# Substitutions in a minibinder against tRNA (cytidine(34)-2'-O)-methyltransferase

The target was tRNA (cytidine(34)-2'-O)-methyltransferase from Pseudomonadota.

Target sequence: MFHVVLVHPEIPPNTGNAIRLAANTGVQLHLVRPLGFELEDAKLRRAGLDYHEWASVKVHDDLGAAIAATGAAADRVFAFTTRGSRLFGTATFQAGDVFVFGSETAGLPPAIRDAFPPDQRLRLPMRPGQRSLNLSNSVAVVVFEAWRQAGYAGGL

Starting binder sequence: QSIREKLLERLDEIESRHFKRFIYYFEKIDKAEEEGAPEGEIETLKTQAMIWNAKRNTVLEMIEALQ

Folding the sequences together gives this model.
Amino acid sequence: MFHVVLVHPEIPPNTGNAIRLAANTGVQLHLVRPLGFELEDAKLRRAGLDYHEWASVKVHDDLGAAIAATGAAADRVFAFTTRGSRLFGTATFQAGDVFVFGSETAGLPPAIRDAFPPDQRLRLPMRPGQRSLNLSNSVAVVVFEAWRQAGYAGGL
Amino acid sequence: QSIREKLLERLDEIESRHFKRFIYYFEKIDKAEEEGAPEGEIETLKTQAMIWNAKRNTVLEMIEALQ
Repeated sequence: MFHVVLVHPEIPPNTGNAIRLAANTGVQLHLVRPLGFELEDAKLRRAGLDYHEWASVKVHDDLGAAIAATGAAADRVFAFTTRGSRLFGTATFQAGDVFVFGSETAGLPPAIRDAFPPDQRLRLPMRPGQRSLNLSNSVAVVVFEAWRQAGYAGGL
Repeated sequence: QSIREKLLERLDEIESRHFKRFIYYFEKIDKAEEEGAPEGEIETLKTQAMIWNAKRNTVLEMIEALQ
């Protein structure tokens, strides 16, 4: 299984989409406070998530706690940022890998982003002049690429 | 506002309250697991989360039936 970490997510529907994606793909989802919304927010409620989907979500007070909960080695934690020097498709992923994403408006805080080694700071490619993908789309692209590399293990 | 619309509003309020109670237990389970709480305490919390989820689903069925 892979791990996805959302650091300081701000938009409830994006988090709702990520929760559903995690349930559909077997990914463990981690949310790192502060969240830009309460978990009982009406917009997140309207995502229609069931108990089973919520059961695969963990919430943490900081990134260190989230990474510790995964049990992953430090070299298996990847930050996804538009400032990454490495295209994500050049990375080889394996079971237990951790994918870290920042907030919708600010991305990863610089202190967190810069703490990752350069070859663990990955980016999704964009056409020239384009900025960023929606957070939930970025998560989905990365999860499915990693799952493809794992031969869609557990998928039908 | 029709009687049907008023009833749907009340059911939405009830569903919202049950969801909030579910989230309350969800966050307590998450914290308890992180802190290494006794397994029996965690199981009690999970039972409460499942109860409030089931109550919420019942209200959602009523809302669906009125639409």

All structures and effects on binding described here were computed rather than measured.

## 1. D12Y

The binder substitution D12Y left the modelled interface essentially unchanged. It replaced a small acid in the first helix with an aromatic ring, but neither the starting design nor the mutant could be placed reliably on the target, so their contacts could not be compared. The starting design remained the current lead.

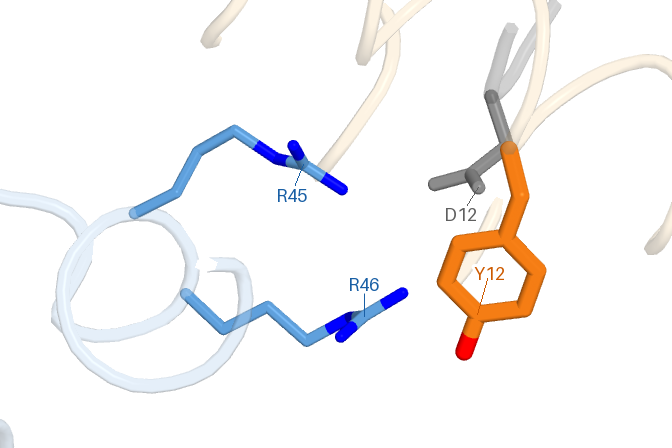
D12Y near target R45 and R46, with the old side chain in gray, the new one in orange and target residues in blue. These views use one predicted model apiece and draw its polar contacts as dashes; the discussion ignores those that don't recur across predictions.

## 2. R56M

R56M, in the binder's second helix, also made no appreciable difference to the modelled interface. Methionine removed a positive charge while retaining a long, flexible side chain. The binding mode stayed uncertain, and the substitution was not kept.

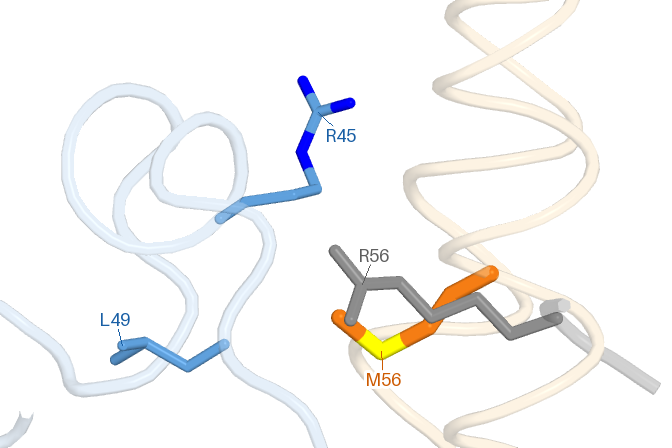
R56M shown with target R45 and L49.

## 3. E15Y+E27I

With E15Y+E27I, the modelled interface deteriorated. Two glutamates in the binder's first helix gave way to an aromatic residue and a branched hydrophobic one. There was no dependable pose to explain the loss, and it could not be assigned to either substitution.

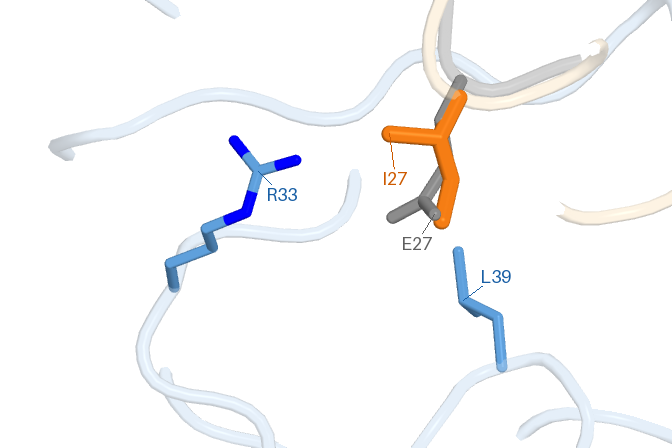
E27I shown with target R33 and L39.

## 4. D30E

The modelled interface was about the same after D30E. This lengthened a first-helix side chain by one methylene group and preserved its negative charge. The binder's placement remained unresolved, and aspartate was retained.

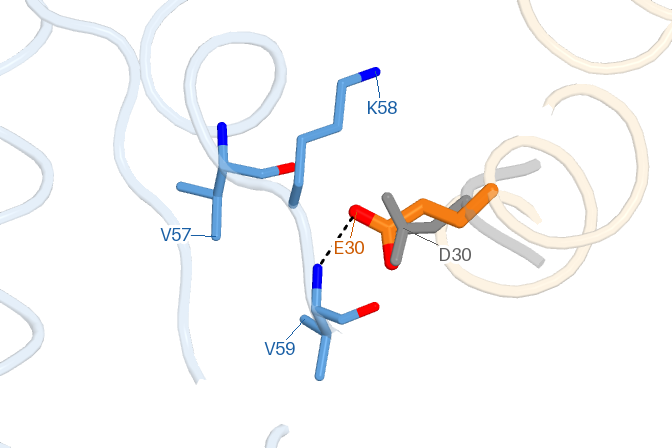
D30E beside target V57, K58 and V59.

## 5. K31A

K31A caused the modelled interface to deteriorate. Alanine removed both the reach and the positive charge of a lysine in the binder's first helix, but without a reliable pose the loss could not be traced to a contact.

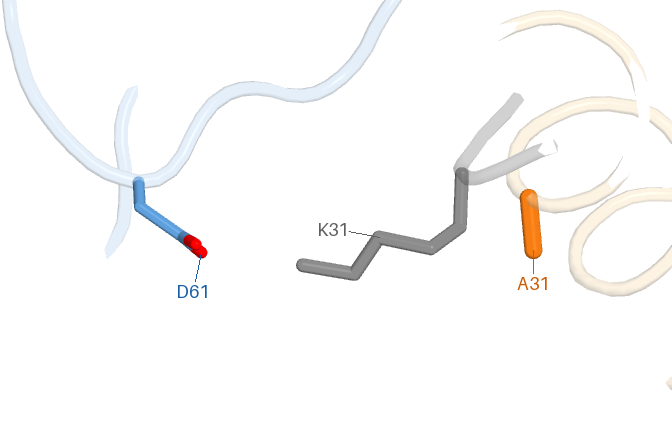
K31A shown with target D61.

## 6. E15A

E15A improved the modelled interface, and the mutant became the current lead. The binder now adopted a well-defined pose, in which A15, on its first helix, only grazed R45 in a target helix. So slight a contact was unlikely to explain the gain. More plausibly, the long glutamate had fitted poorly here, and shortening it allowed the surrounding residues to settle against the target.

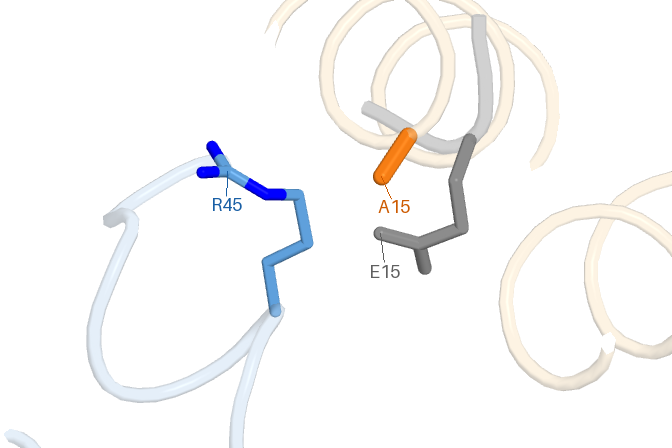
E15A beside target R45.

## 7. F22Y+E27V

The modelled interface deteriorated sharply with F22Y+E27V. In the current lead, binder F22 rested against the aromatic target residues Y51 and W54, while binder E27 formed a salt bridge with target R33 and touched target L39. The two first-helix substitutions added a hydroxyl to the ring and removed the bridging charge, and the mutant had no reliable pose. This pair alone could not show which change mattered.

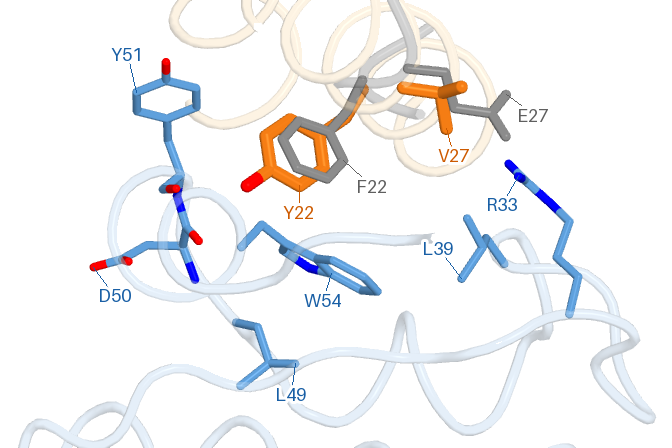
F22Y+E27V with target R33, L39, L49, D50, Y51 and W54.

## 8. F22Y

On its own, F22Y also made the modelled interface deteriorate severely. The defined pose was lost again, so the preceding result did not require E27V. Tyrosine differs from phenylalanine only by a hydroxyl, which suggested that the site beside target Y51 and W54 lacked either room or a hydrogen-bond partner for that group. The binder kept F22.

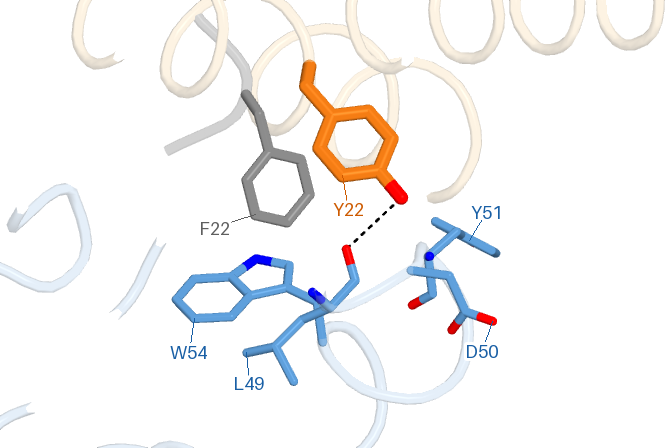
F22Y with target L49, D50, Y51 and W54.

## 9. D30Q

D30Q greatly improved the modelled interface and joined E15A in the current lead. Binder D30 had formed a salt bridge with K58 on a target strand. Glutamine instead lay against that lysine and hydrogen-bonded to the backbone of target V59. Its extra length and its amide, which can both donate and accept hydrogen bonds, probably suited the strand better. Length alone seemed insufficient, since D30E had not helped the starting design.

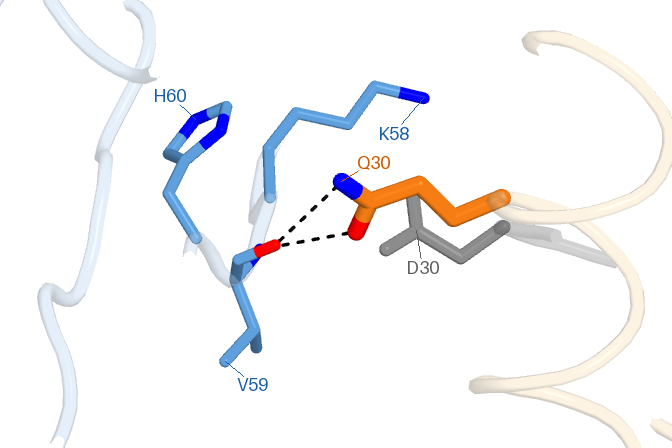
D30Q beside target K58, V59 and H60.

## 10. F19L+F26L

A large deterioration of the modelled interface followed F19L+F26L. On the binder's first helix, F19 had contacted target E40, L44, R45 and W54, and F26 had contacted target W54, V57 and V59. The mutant could no longer be positioned with confidence. Leucine is hydrophobic but lacks the broad face of an aromatic ring, so poorer packing around target W54 was a likely cause, although the two positions were not tested separately.

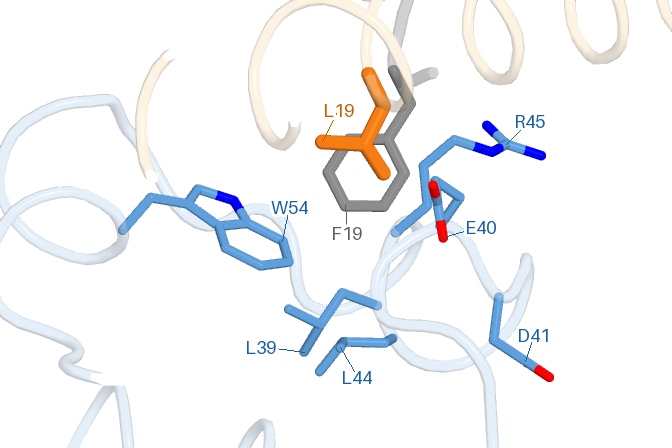
F19L with target L39, E40, D41, L44, R45 and W54.

## 11. E27L+R56S

With E27L+R56S the modelled interface improved substantially, and both substitutions entered the current lead. Binder position 27 gave up its salt bridge with target R33, and the leucine sat against target L39 and V59, a natural match of nonpolar side chains. Binder R56 had touched target R45 and G48 and hydrogen-bonded to the backbone of target R45 and L49, whereas serine scarcely reached R45.

Elsewhere, binder N53 gained contacts with target D50 and Y51, including a hydrogen bond to the Y51 backbone. Binder F19, F22 and F26 lost contact with target L44, Y51 and V59, respectively. The smaller serine may have let the second helix reseat itself, but neither substitution was isolated, so the credit belonged to the pair.

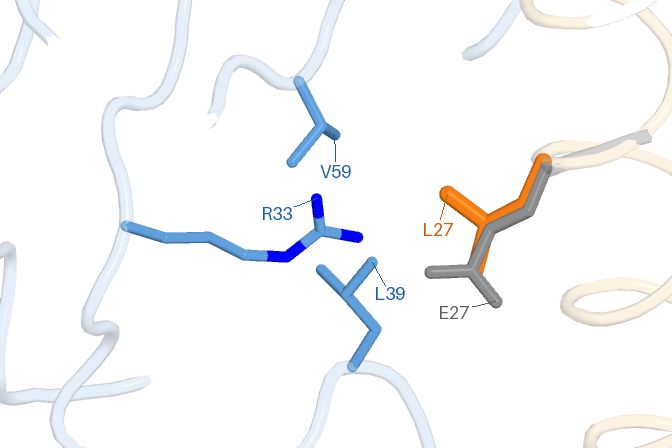
E27L with target R33, L39 and V59.

## 12. N57L

N57L had little effect on the modelled interface and was not carried forward. Binder N57, in the second helix, had touched G48 and hydrogen-bonded to the backbone of L49 in a target loop. Leucine lost that bond but lay along target G48, L49 and D50, and this wider contact may have compensated.

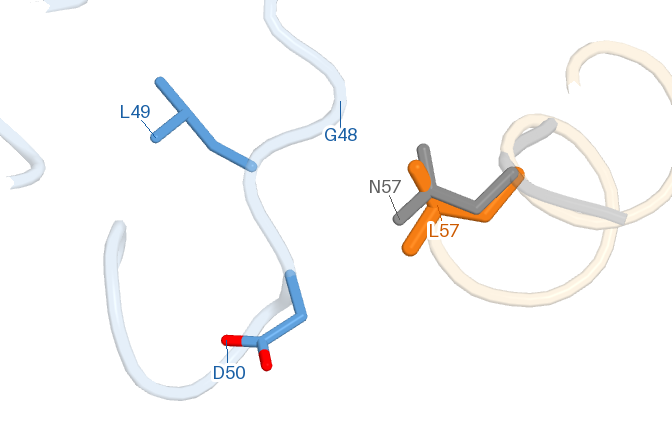
N57L beside target G48, L49 and D50.

## 13. A15L+I29F

The modelled interface deteriorated in the A15L+I29F mutant. Binder L15 made fuller contact with target R45 than alanine had, while binder F29, like the isoleucine before it, only brushed target Y51. That tyrosine regained contact with binder F22 and lost it with binder A49. Added bulk on the first helix may have disturbed the fit, though neither substitution could be singled out.

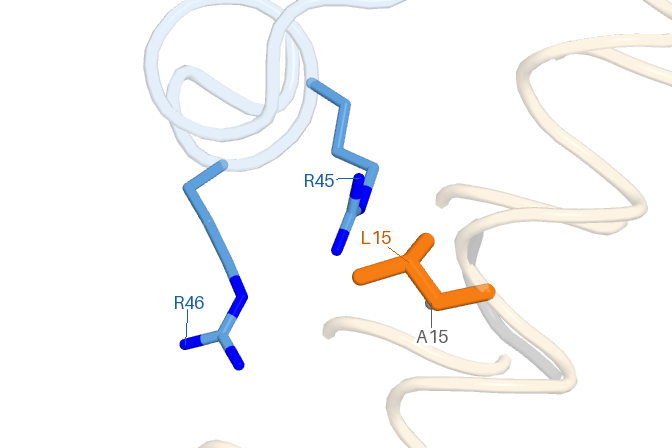
A15L near target R45 and R46.

## 14. N53S+N57E

N53S+N57E likewise made the modelled interface deteriorate. Binder N53 had hydrogen-bonded to the backbone of target L49 and Y51 and rested against target D50 and Y51, and serine kept only the interactions with Y51. Binder E57 lost the asparagine's bond to the target L49 backbone and touched target D50 instead of G48. Fewer backbone bonds and the proximity of two acids were both plausible costs, which a new contact between binder Q30 and target V59 did not offset.

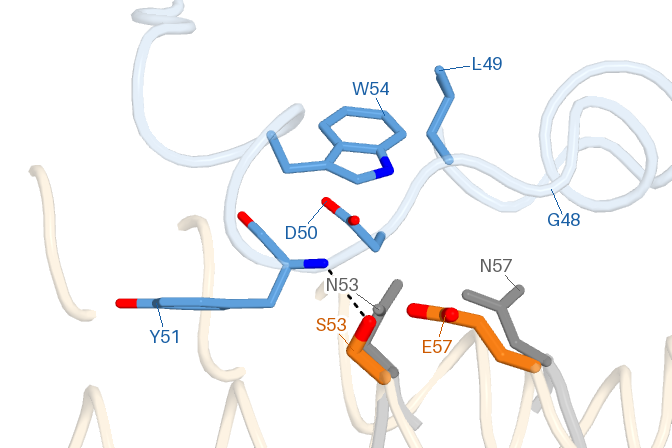
N53S+N57E with target G48, L49, D50, Y51 and W54.

## 15. F22E+L60F

After F22E+L60F, the modelled interface deteriorated drastically. Binder F22 had lain against target W54, and binder L60, on the second helix, against target R45 and R46. No trustworthy pose remained. A charge beside the target tryptophan was probably unfavorable, consistent with the sensitivity to F22Y, but the larger ring at binder position 60 could also have contributed.

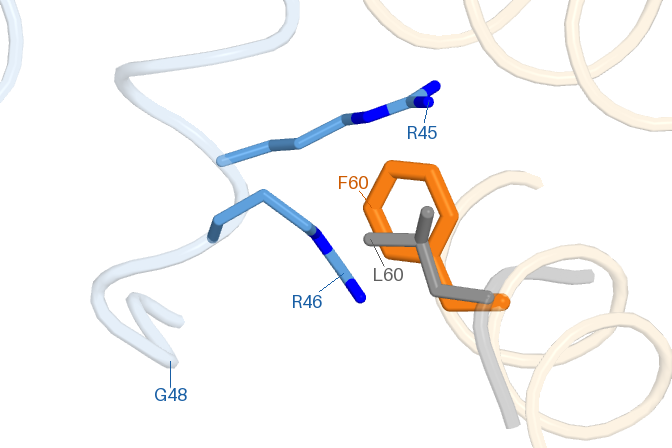
L60F with target R45, R46 and G48.

## 16. E34R+M50E

E34R+M50E led to a deterioration of the modelled interface. Binder position 34 had no persistent target contact with either charge, and binder position 50 touched target Y51 before and after. Glutamate may have been a poorer partner than methionine for that ring, although an indirect effect of E34R could not be excluded. The loss came despite new contacts from binder F22 and F26 to target Y51 and V59, respectively, and a hydrogen bond from binder Q30 to the target V57 backbone.

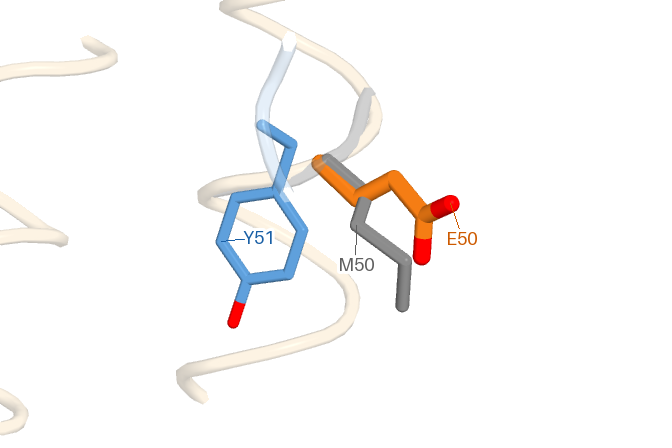
M50E beside target Y51.

## 17. N57E

The modelled interface also deteriorated with N57E alone. Glutamate kept the contact with target G48 but lost the hydrogen bond to the target L49 backbone. Leucine had lost the same bond without penalty, so the likelier problem was a negative charge near the loop's carbonyls and target D50, with no added packing in return.

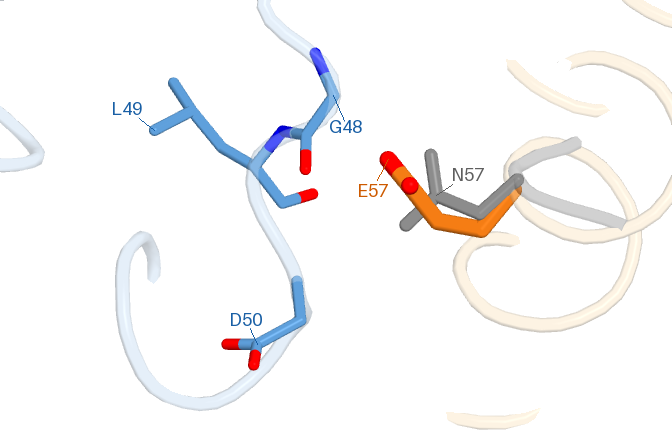
N57E beside target G48, L49 and D50.

## 18. Q30E

Q30E produced a steep deterioration of the modelled interface. The contacts changed too little to explain it: glutamate still touched target K58 and bonded to the target V59 backbone, and it gained packing against V59 while binder L27 lost its own. Because glutamine and glutamate are nearly identical in shape, the result pointed to the neutral amide as the useful feature. A carboxylate is costlier to remove from water, which might explain why glutamine outperformed both acids here.

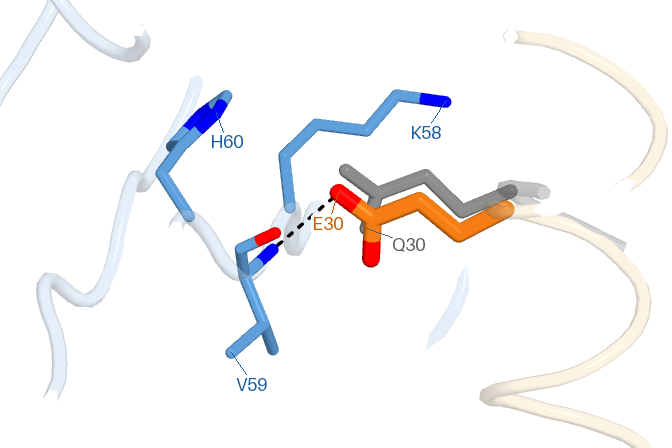
Q30E beside target K58, V59 and H60.

## 19. A15D+M50I

With A15D+M50I the modelled interface held steady, and the current lead was retained. Binder D15 formed a salt bridge with target R45, and binder I50 preserved a nonpolar contact with target Y51. The new salt bridge brought no net gain, although the two substitutions could have offset each other. Tolerance of aspartate hinted that the original binder E15 had been limited more by length than by charge.

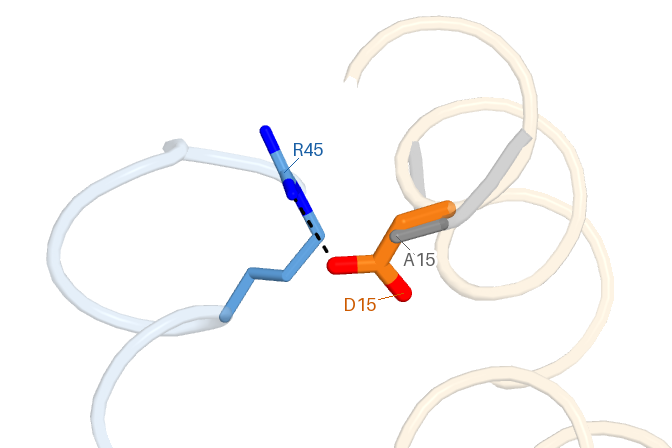
A15D beside target R45.

## The preferred design and what the predictions favor

The best design in the series was mutant 11, which carried E15A+E27L+D30Q+R56S. Its modelled interface was confidently placed and greatly improved over that of the starting design.

Final binder sequence: QSIREKLLERLDEIASRHFKRFIYYFLKIQKAEEEGAPEGEIETLKTQAMIWNAKSNTVLEMIEALQ

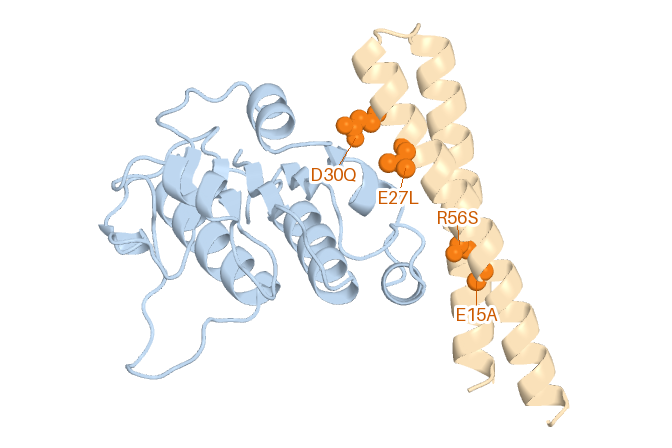
The whole final complex, with the target in pale blue, the binder in pale orange and side chains that differ from the start as orange spheres.

The predictions favored a hydrophobic face on the binder's first helix, with F19, F22, I23 and F26 gathered around target W54 and binder L27 against target L39 and V59. Polar contacts flanked this face. A neutral glutamine at binder position 30 reached the target V59 backbone, binder D12 paired with target R45 and R46, and binder E33 paired with target K58.

On the second helix, the favored arrangement set nonpolar binder residues A49 and M50 against target Y51, and binder L60 against target R45 and R46. The amides of binder N53 and N57 bonded to the target backbone around L49, although leucine served about as well at 57. A short side chain was preferred at binder position 15, and serine at 56 was favored in combination with L27.

The predictions argued against tyrosine at binder position 22 and against acids at 30 and 57. On the less direct evidence of paired substitutions, they also disfavored acids at 22 and 50, leucines at both 19 and 26, serine at 53, and extra bulk at 15 and 29. Overall, they favored intact aromatic packing and neutral hydrogen bonds to the target backbone over additional salt bridges.